The target is a DUF6438 domain-containing protein from Massilia.

Target sequence: MRSLSTWIFLTAALLLSACRDAGSIEQKRLKPFTDFDAFTIEQSACLFDCPAFEVKIFSDGRVRHSGPTFEHTGGSDESRIDRRGLTQIAQALRNASFDEIRDSYQEGADGCENTFTDMSTLSLSVSRGRGYRNKSVVLYTGCLGPTVPTERINTLIKDIDQVTGTGALLERRKQARQSGGGHSSTKNASTRS

Starting minibinder sequence: SDPNKKLVVKIISKDGDTYTVHVYVKNKKTGEEEFIMEEEIEEKYLRESVDTLAKESGEAQLQ

Here is the predicted structure of the unmutated complex.
């Protein structure tokens, strides 16, 4: 019985050694937000008429809106912003201290002291390319608490939506649905501002 | 307030910009929920309304 216990201990030590390389890869470099490869905001559906879509901004100024809210264009719509717009997005990320926000605000240990059910989830991510640190934040908008940075994330999204024209696109979609059918998708309460 | 309890606000309906909600207190250890009240909450004041309900629930926790 002693040799079996010794064998199990040695096997566990080998497994810990194998995991060592995965832990060491966290030392990726940071770089300024002006040097991002892409920035992505995704909003999920909710119980009621929330928009459900993704906006992706590329380093060359392309802006892609996609997902169910934009399905009339095959699920995507592409536009372009200039260098000033890209600088404004980088400034919004810096003003939010985006790299310092926690990765998740959903439930349990995330500081969701109170919960509102059936709300959207926001996913925000910046990619910086090979060898640099990416950052992702997931916020369930029904996760409420003093340590949850809801206003800071909403301000970030509002600032970016002004640059990308997302608000105007959402409003045009809303008006087209209302005039085209007169049916009950009348209230599309966006968690975006 | 009781650190083992949290407010859970469930949306029942929405009329224009106004939610009708059911407010529960959830025991975080057991998962059991107790209905407290029905309330109307304006969408634009969602966070403020829930914060107020949570404070008032904590102060009235004796019953």
């Amino acid at each position: 019985m002693r040799s079996l216990s010794t064998w199990i201990f040695l096997t566990a030590a080998l497994l810990l050694s194998a995991c060592r390389d995965a832990g060491s890869i966290e030392q990726k470099r940071l770089k300024p937000f002006t040097d991002f490869d892409a920035f992505t905001i995704e909003q999920s559906a909710c119980l009621f008429d929330c928009p459900a879509f993704e906006v992706k901004i590329f380093s060359d100024g392309r802006v892609r809106h996609s997902g169910p809210t934009f399905e009339h264009t095959g699920g995507s719509d592409e536009s372009r912003i200039d260098r000033r717009g890209l600088t404004q997005i980088a400034q919004a990320l810096r003003n939010a201290s985006f790299d310092e926000i926690r990765d998740s605000y959903q439930e349990g240990a995330d500081g969701c002291e109170n919960t509102f059910t059936d709300m959207s989830t926001l996913s925000l991510s910046v990619s910086r390319g090979r060898g640099y640190r990416n950052k992702s934040v997931v916020l369930y908008t029904g996760c409420l608490g003093p340590t949850v940075p809801t206003e800071r994330i909403n301000t970030l999204i509002k600032d970016i939506d002004q640059v990308t024209g997302t608000g105007a696109l959402l409003e045009r979609r809303k008006q087209a649905r209302q005039s085209g059918g007169g049916h009950s998708s009348t209230k599309n309460a966006s968690t975006r501002s | 307030s009781d650190p083992n309890k949290k407010l859970v606000v469930k949306i029942i309906s929405k009329d224009g910009d106004t939610y009708t909600v059911h407010v529960y207190v959830k025991n975080k250890k057991t998962g059991e929920e107790e209905f407290i009240m029905e309330e109307e909450i304006e969408e634009k004041y969602l966070r403020e309304s829930v914060d107020t309900l949570a404070k008032e629930s904590g102060e009235a926790q004796l019953q």

Every structure and binding outcome here comes from prediction, and none has been measured.

## Variant 1: L46→I

For L46→I, predicted binding is sharply up on the starting design. In the binder's helix, leucine packs against target F116 alone, whereas isoleucine also reaches M119 and L144. Its different branching probably fits this hydrophobic patch better. This variant becomes the template, the design in which further mutations are made.

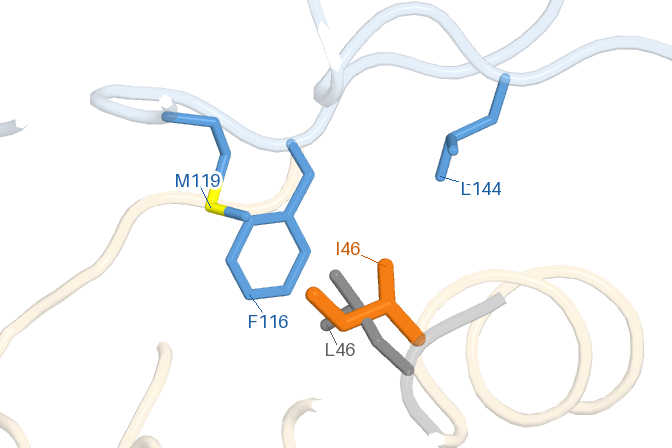
L46→I is shown with the old side chain in gray, the new one in orange, and target F116, M119 and L144 in blue. In every panel, a dashed line is a polar contact in that particular model; the text counts only contacts that most of the models share.

## Variant 2: G58→A

The G58→A variant is predicted to bind about as strongly as the template. Neither residue makes lasting contact with the target from this helix position, and the template stays as it is.

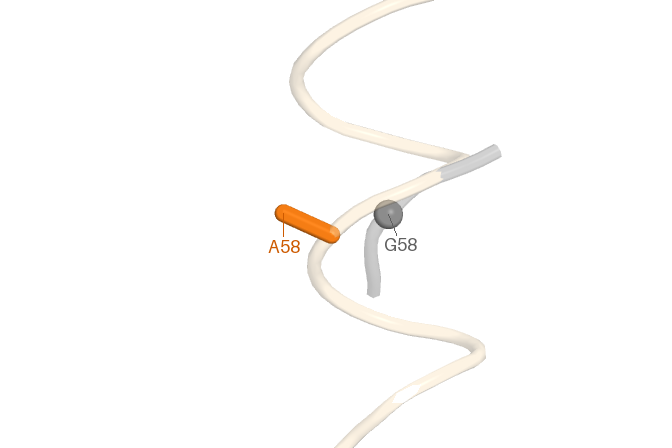
G58→A is shown with no target residue near enough to draw.

## Variant 3: Y19→L + R47→D

Y19→L + R47→D is expected to weaken binding greatly. On the binder's second strand, Y19 rests against target F116, a contact leucine loses. In the helix, the new aspartate only grazes target L144, T150 and N154. Binder V50 gains contact with F116, but binder K6, V21 and I46 lose their packing against N114, F116 and L144, respectively. Either mutation could be responsible, and neither is kept.

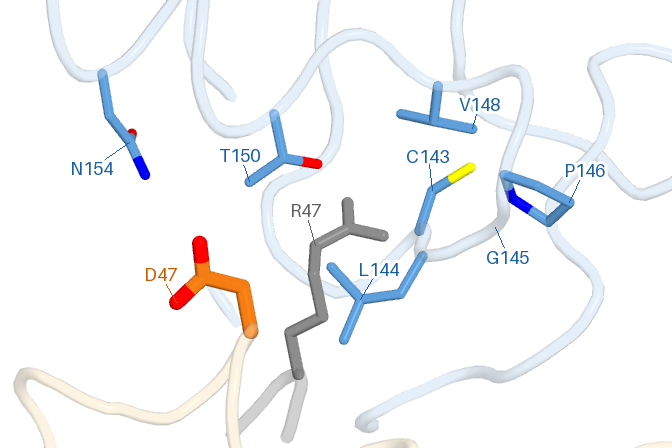
R47→D is shown with target C143 through P146, V148, T150 and N154.

## Variant 4: V8→S + Y19→L

With V8→S + Y19→L, the design is a far weaker predicted binder than the template. Before the change, V8 on the binder's first strand brushes target T115 and T117, while Y19 meets target F116. The variant cannot be placed reliably on the target, so its contacts are unknown. The recurrence of Y19→L casts suspicion on it without isolating it, and both mutations are dropped.

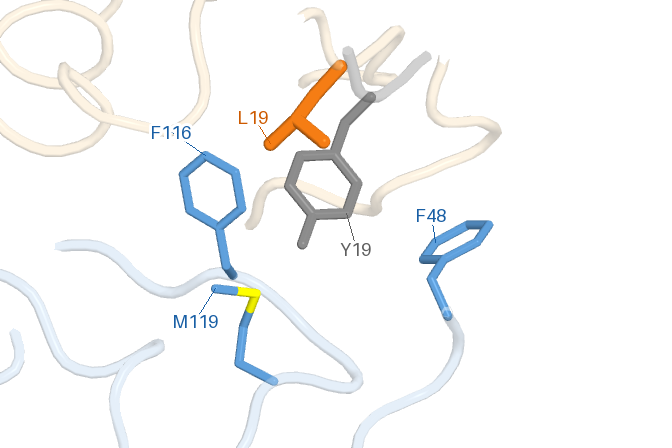
Y19→L is shown with target F48, F116 and M119.

## Variant 5: Y19→E

With Y19→E, predicted engagement of the target falls steeply. Again no reliable bound arrangement emerges. Glutamate replaces an aromatic ring with a negative charge, probably a poor match for the nonpolar surface around target F116. The template keeps tyrosine.

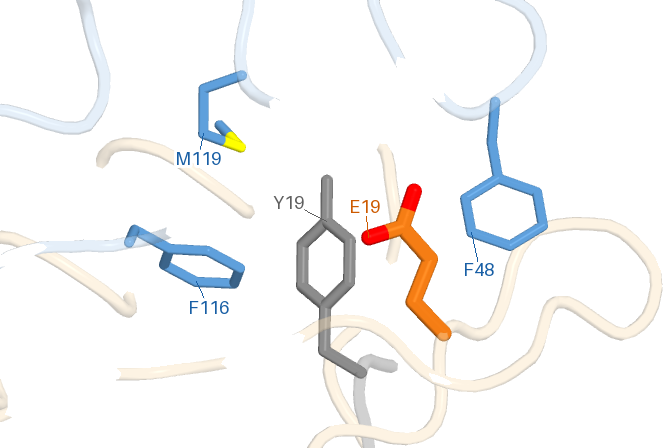
Y19→E is shown with target F48, F116 and M119.

## Variant 6: K6→Y + V9→I

For K6→Y + V9→I, predicted binding is down. Binder K6 hydrogen-bonds to target T115 and the C112 backbone, and lies against E113 and N114. Tyrosine packs against target G108, C112, E113 and T115 but makes neither bond. At binder position 9, isoleucine preserves valine's backbone bonds to target T115 and T117 and its contact with F116.

The binder also shifts, trading a hydrogen bond from its L7 to target N114 for one to E113, among other changes. Losing lysine's bonds is a plausible cause, though the two mutations are not separated. Neither is kept.

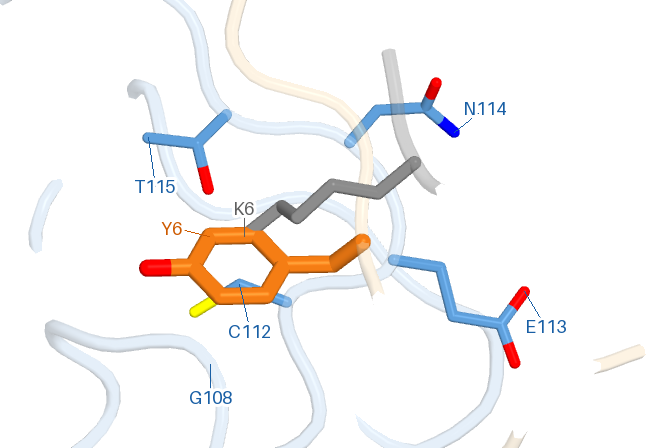
K6→Y is shown with target G108 and C112 through T115.

## Variant 7: A54→L

The A54→L variant is predicted to bind much less strongly than the template. Both residues only skim target N114 from the helix, yet binder K6 loses its contacts with target C112 and E113, and binder Y19 stops packing against F116. The larger side chain may crowd its neighbors and disturb the interface indirectly. Alanine stays.

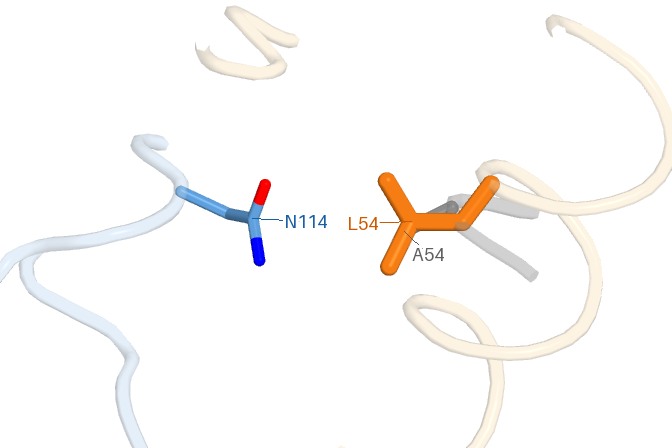
A54→L is shown with target N114.

## Variant 8: K10→A

K10→A is expected to weaken binding. Both residues make only marginal contact with target T117 from the first strand, but the variant sits differently on the target. The local contacts do not explain why, and the mutation is set aside.

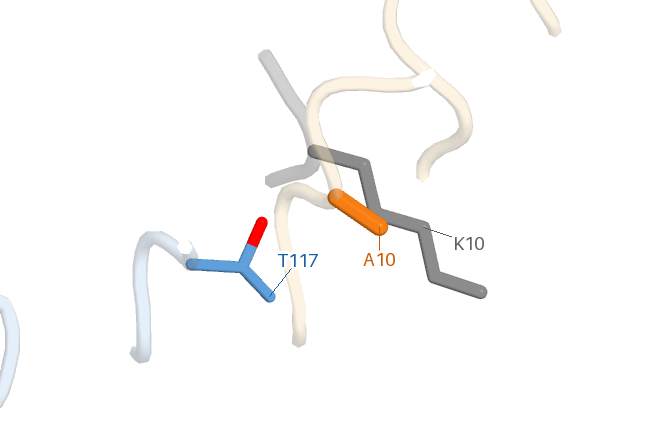
K10→A is shown with target T117.

## Variant 9: S57→I + G58→A

With S57→I + G58→A, the design is a stronger predicted binder than the template. Neither helix position contacts the target consistently, before or after, but binder V9 gains a further hydrogen bond with target T117. An indirect effect through the binder's fold is plausible. Because G58→A alone changes little, S57→I probably contributes, by itself or in combination. Both mutations enter the template.

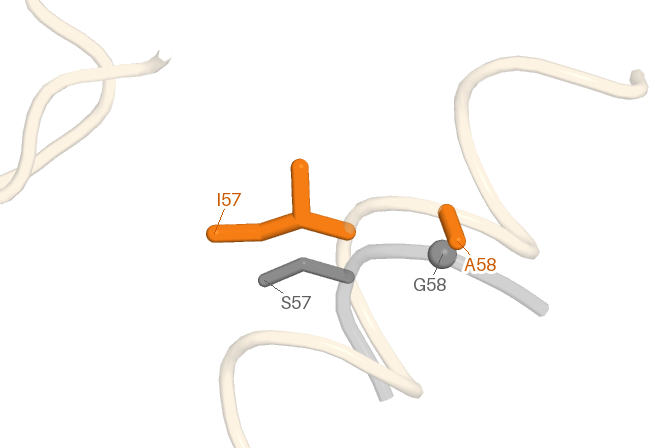
S57→I + G58→A is shown with no target residue near enough to draw.

## Variant 10: Y19→W

With Y19→W, predicted engagement of the target drops sharply. Tryptophan keeps the contact with target F116 and adds M119, and binder V50 also meets F116. However, binder K6 loses its hold on target N114 and T115, and binder V9 loses its added bond to T117. The bulkier ring may be accommodated at the first strand's expense, so aromatic character alone seems insufficient. Tyrosine stays.

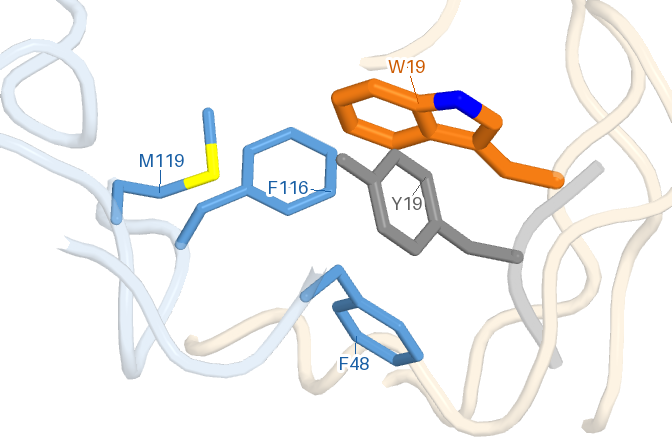
Y19→W is shown with target F48, F116 and M119.

## Variant 11: I12→Y

For I12→Y, predicted binding is essentially flat. Isoleucine, on the first strand, lightly touches target F48, while tyrosine finds no stable partner on the target. The salt bridge from binder K14 to target D49 and the packing of binder I41 against F116 both disappear, at no evident cost. The template is unchanged.

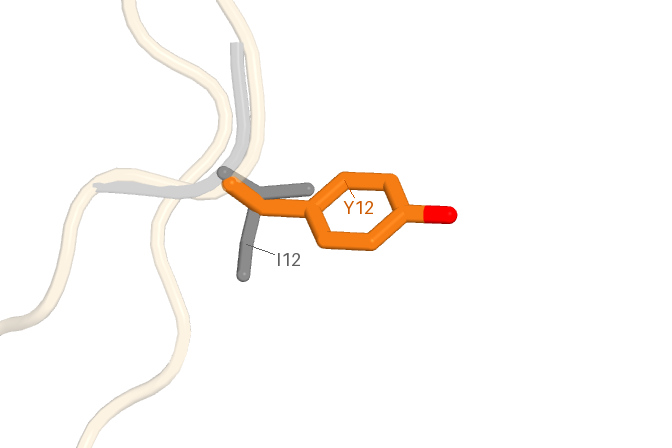
I12→Y is shown with no target residue near enough to draw.

## Variant 12: K14→R

The K14→R variant is predicted to bind less strongly than the template. At this first-strand position, both side chains lie against target F48 and form a salt bridge with D49. Binder I41 loses contact with target F116, but that also happens harmlessly with I12→Y, so the contacts leave the decline unexplained. Lysine stays.

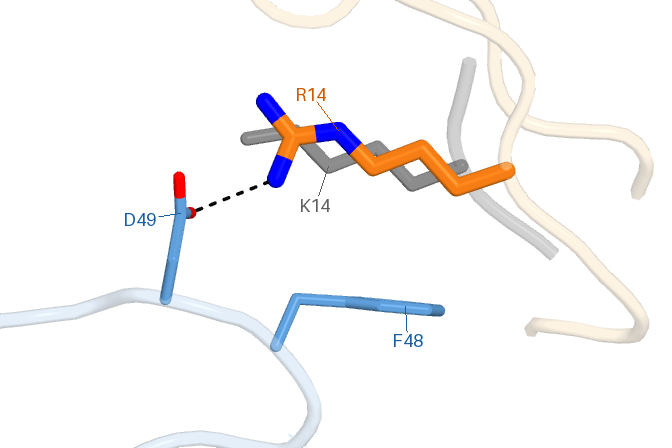
K14→R is shown with target F48 and D49.

## Variant 13: V8→S

V8→S is expected to weaken binding greatly. Serine, like valine, only brushes target T115 and T117, but binder K6 loses its contacts with N114 and T115, and binder V9 its added bond to T117. Valine favors an extended backbone more than serine does, and may hold this strand in shape for pairing. V8→S could therefore also contribute to the outcome of variant 4. It is not kept.

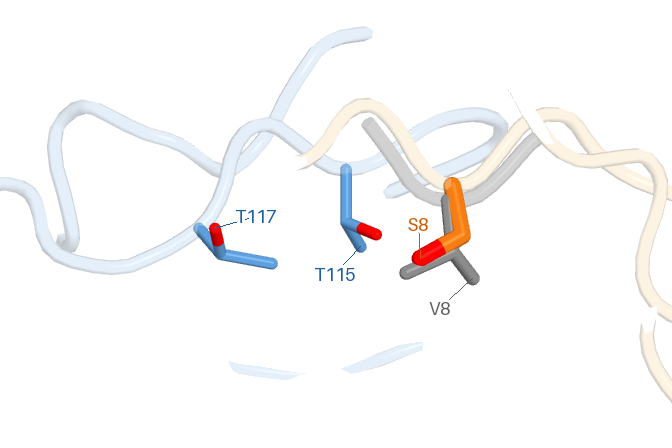
V8→S is shown with target T115 and T117.

## Variant 14: I11→P

With I11→P, the design is a stronger predicted binder than the template. Isoleucine packs against target L47, F48 and F116 and makes a backbone hydrogen bond with T117. Proline gives up that bond and the L47 contact, nestling against F48, F116 and T117. Binder V9 also loses its added bond, and binder I41 its contact with F116.

These losses do not explain an improvement. Proline's ring restricts the backbone and may fix this part of the first strand in a shape that suits the target. The mutation joins the template.

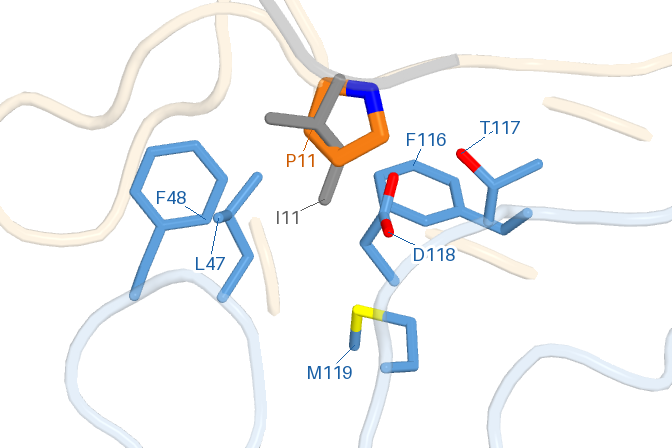
I11→P is shown with target L47, F48 and F116 through M119.

## Variant 15: P3→K + M37→K

With P3→K + M37→K, predicted engagement of the target is about unchanged. Binder position 3 lies in a loop and position 37 on the third strand, and neither has a lasting target contact before or after. The pair is not carried forward.

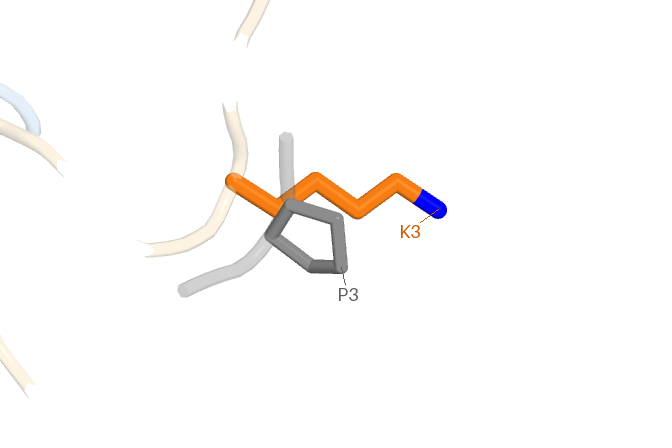
P3→K is shown with no target residue near enough to draw.

## Variant 16: K10→D

For K10→D, predicted binding is roughly level. Where lysine only grazes target T117, aspartate hydrogen-bonds to it and forms a salt bridge with target K187, and binder V9 regains its added bond. Repulsion from nearby target D118 may offset these gains. Loss of positive charge is thus an unlikely explanation for the K10→A result. The template keeps lysine.

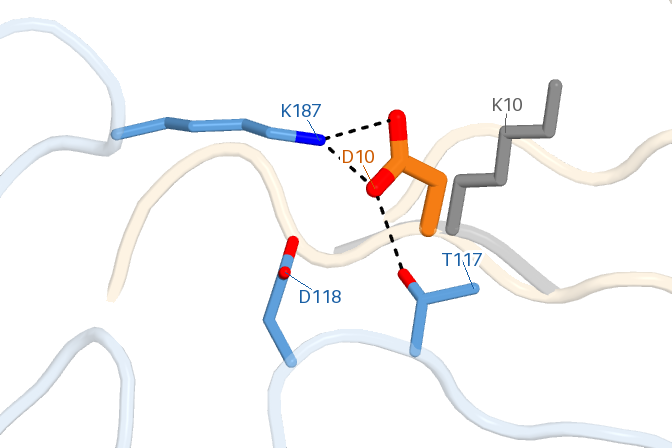
K10→D is shown with target T117, D118 and K187.

## Variant 17: R47→K

The R47→K variant is predicted to bind about as strongly as the template. This helix position keeps its charge and exchanges a glancing contact with target L144 for one with G145. The mutation is not adopted.

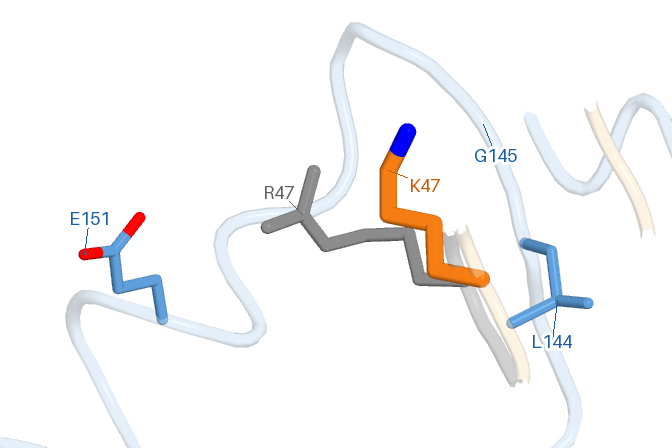
R47→K is shown with target L144, G145 and E151.

## What the predictions favor

The best design carries I11→P + L46→I + S57→I + G58→A. It is predicted to bind far more strongly than the starting design, and its interface is modelled with confidence.

Final sequence: SDPNKKLVVKPISKDGDTYTVHVYVKNKKTGEEEFIMEEEIEEKYIRESVDTLAKEIAEAQLQ

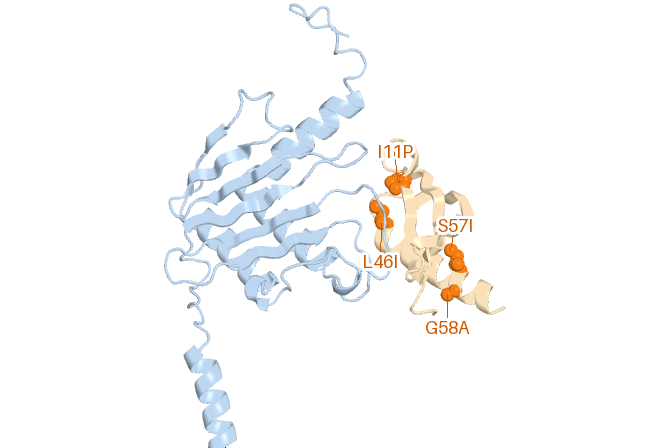
The final complex is shown with the target in pale blue, the binder in pale orange, and side chains that differ from the start as orange spheres.

The predictions favor a binder strand paired with the target's loop, through backbone bonds from binder L7 and V9 to target N114, T115 and T117. Along that strand they favor a hydrogen-bonding lysine at 6, valine at 8, proline at 11, and lysine at 14 beside target F48 and D49.

They also favor closely fitted nonpolar packing on target F48, F116, M119 and L144, supplied by binder P11, Y19, V21, I46 and V50. Shape seems to count as much as hydrophobicity: tyrosine is preferred to tryptophan at 19, and isoleucine to leucine at 46. Away from the interface, binder I57 and A58 are favored together.

The changes to avoid in the binder are a negative charge or a larger ring at 19, serine at 8, a bulky leucine at 54, alanine at 10 and arginine at 14.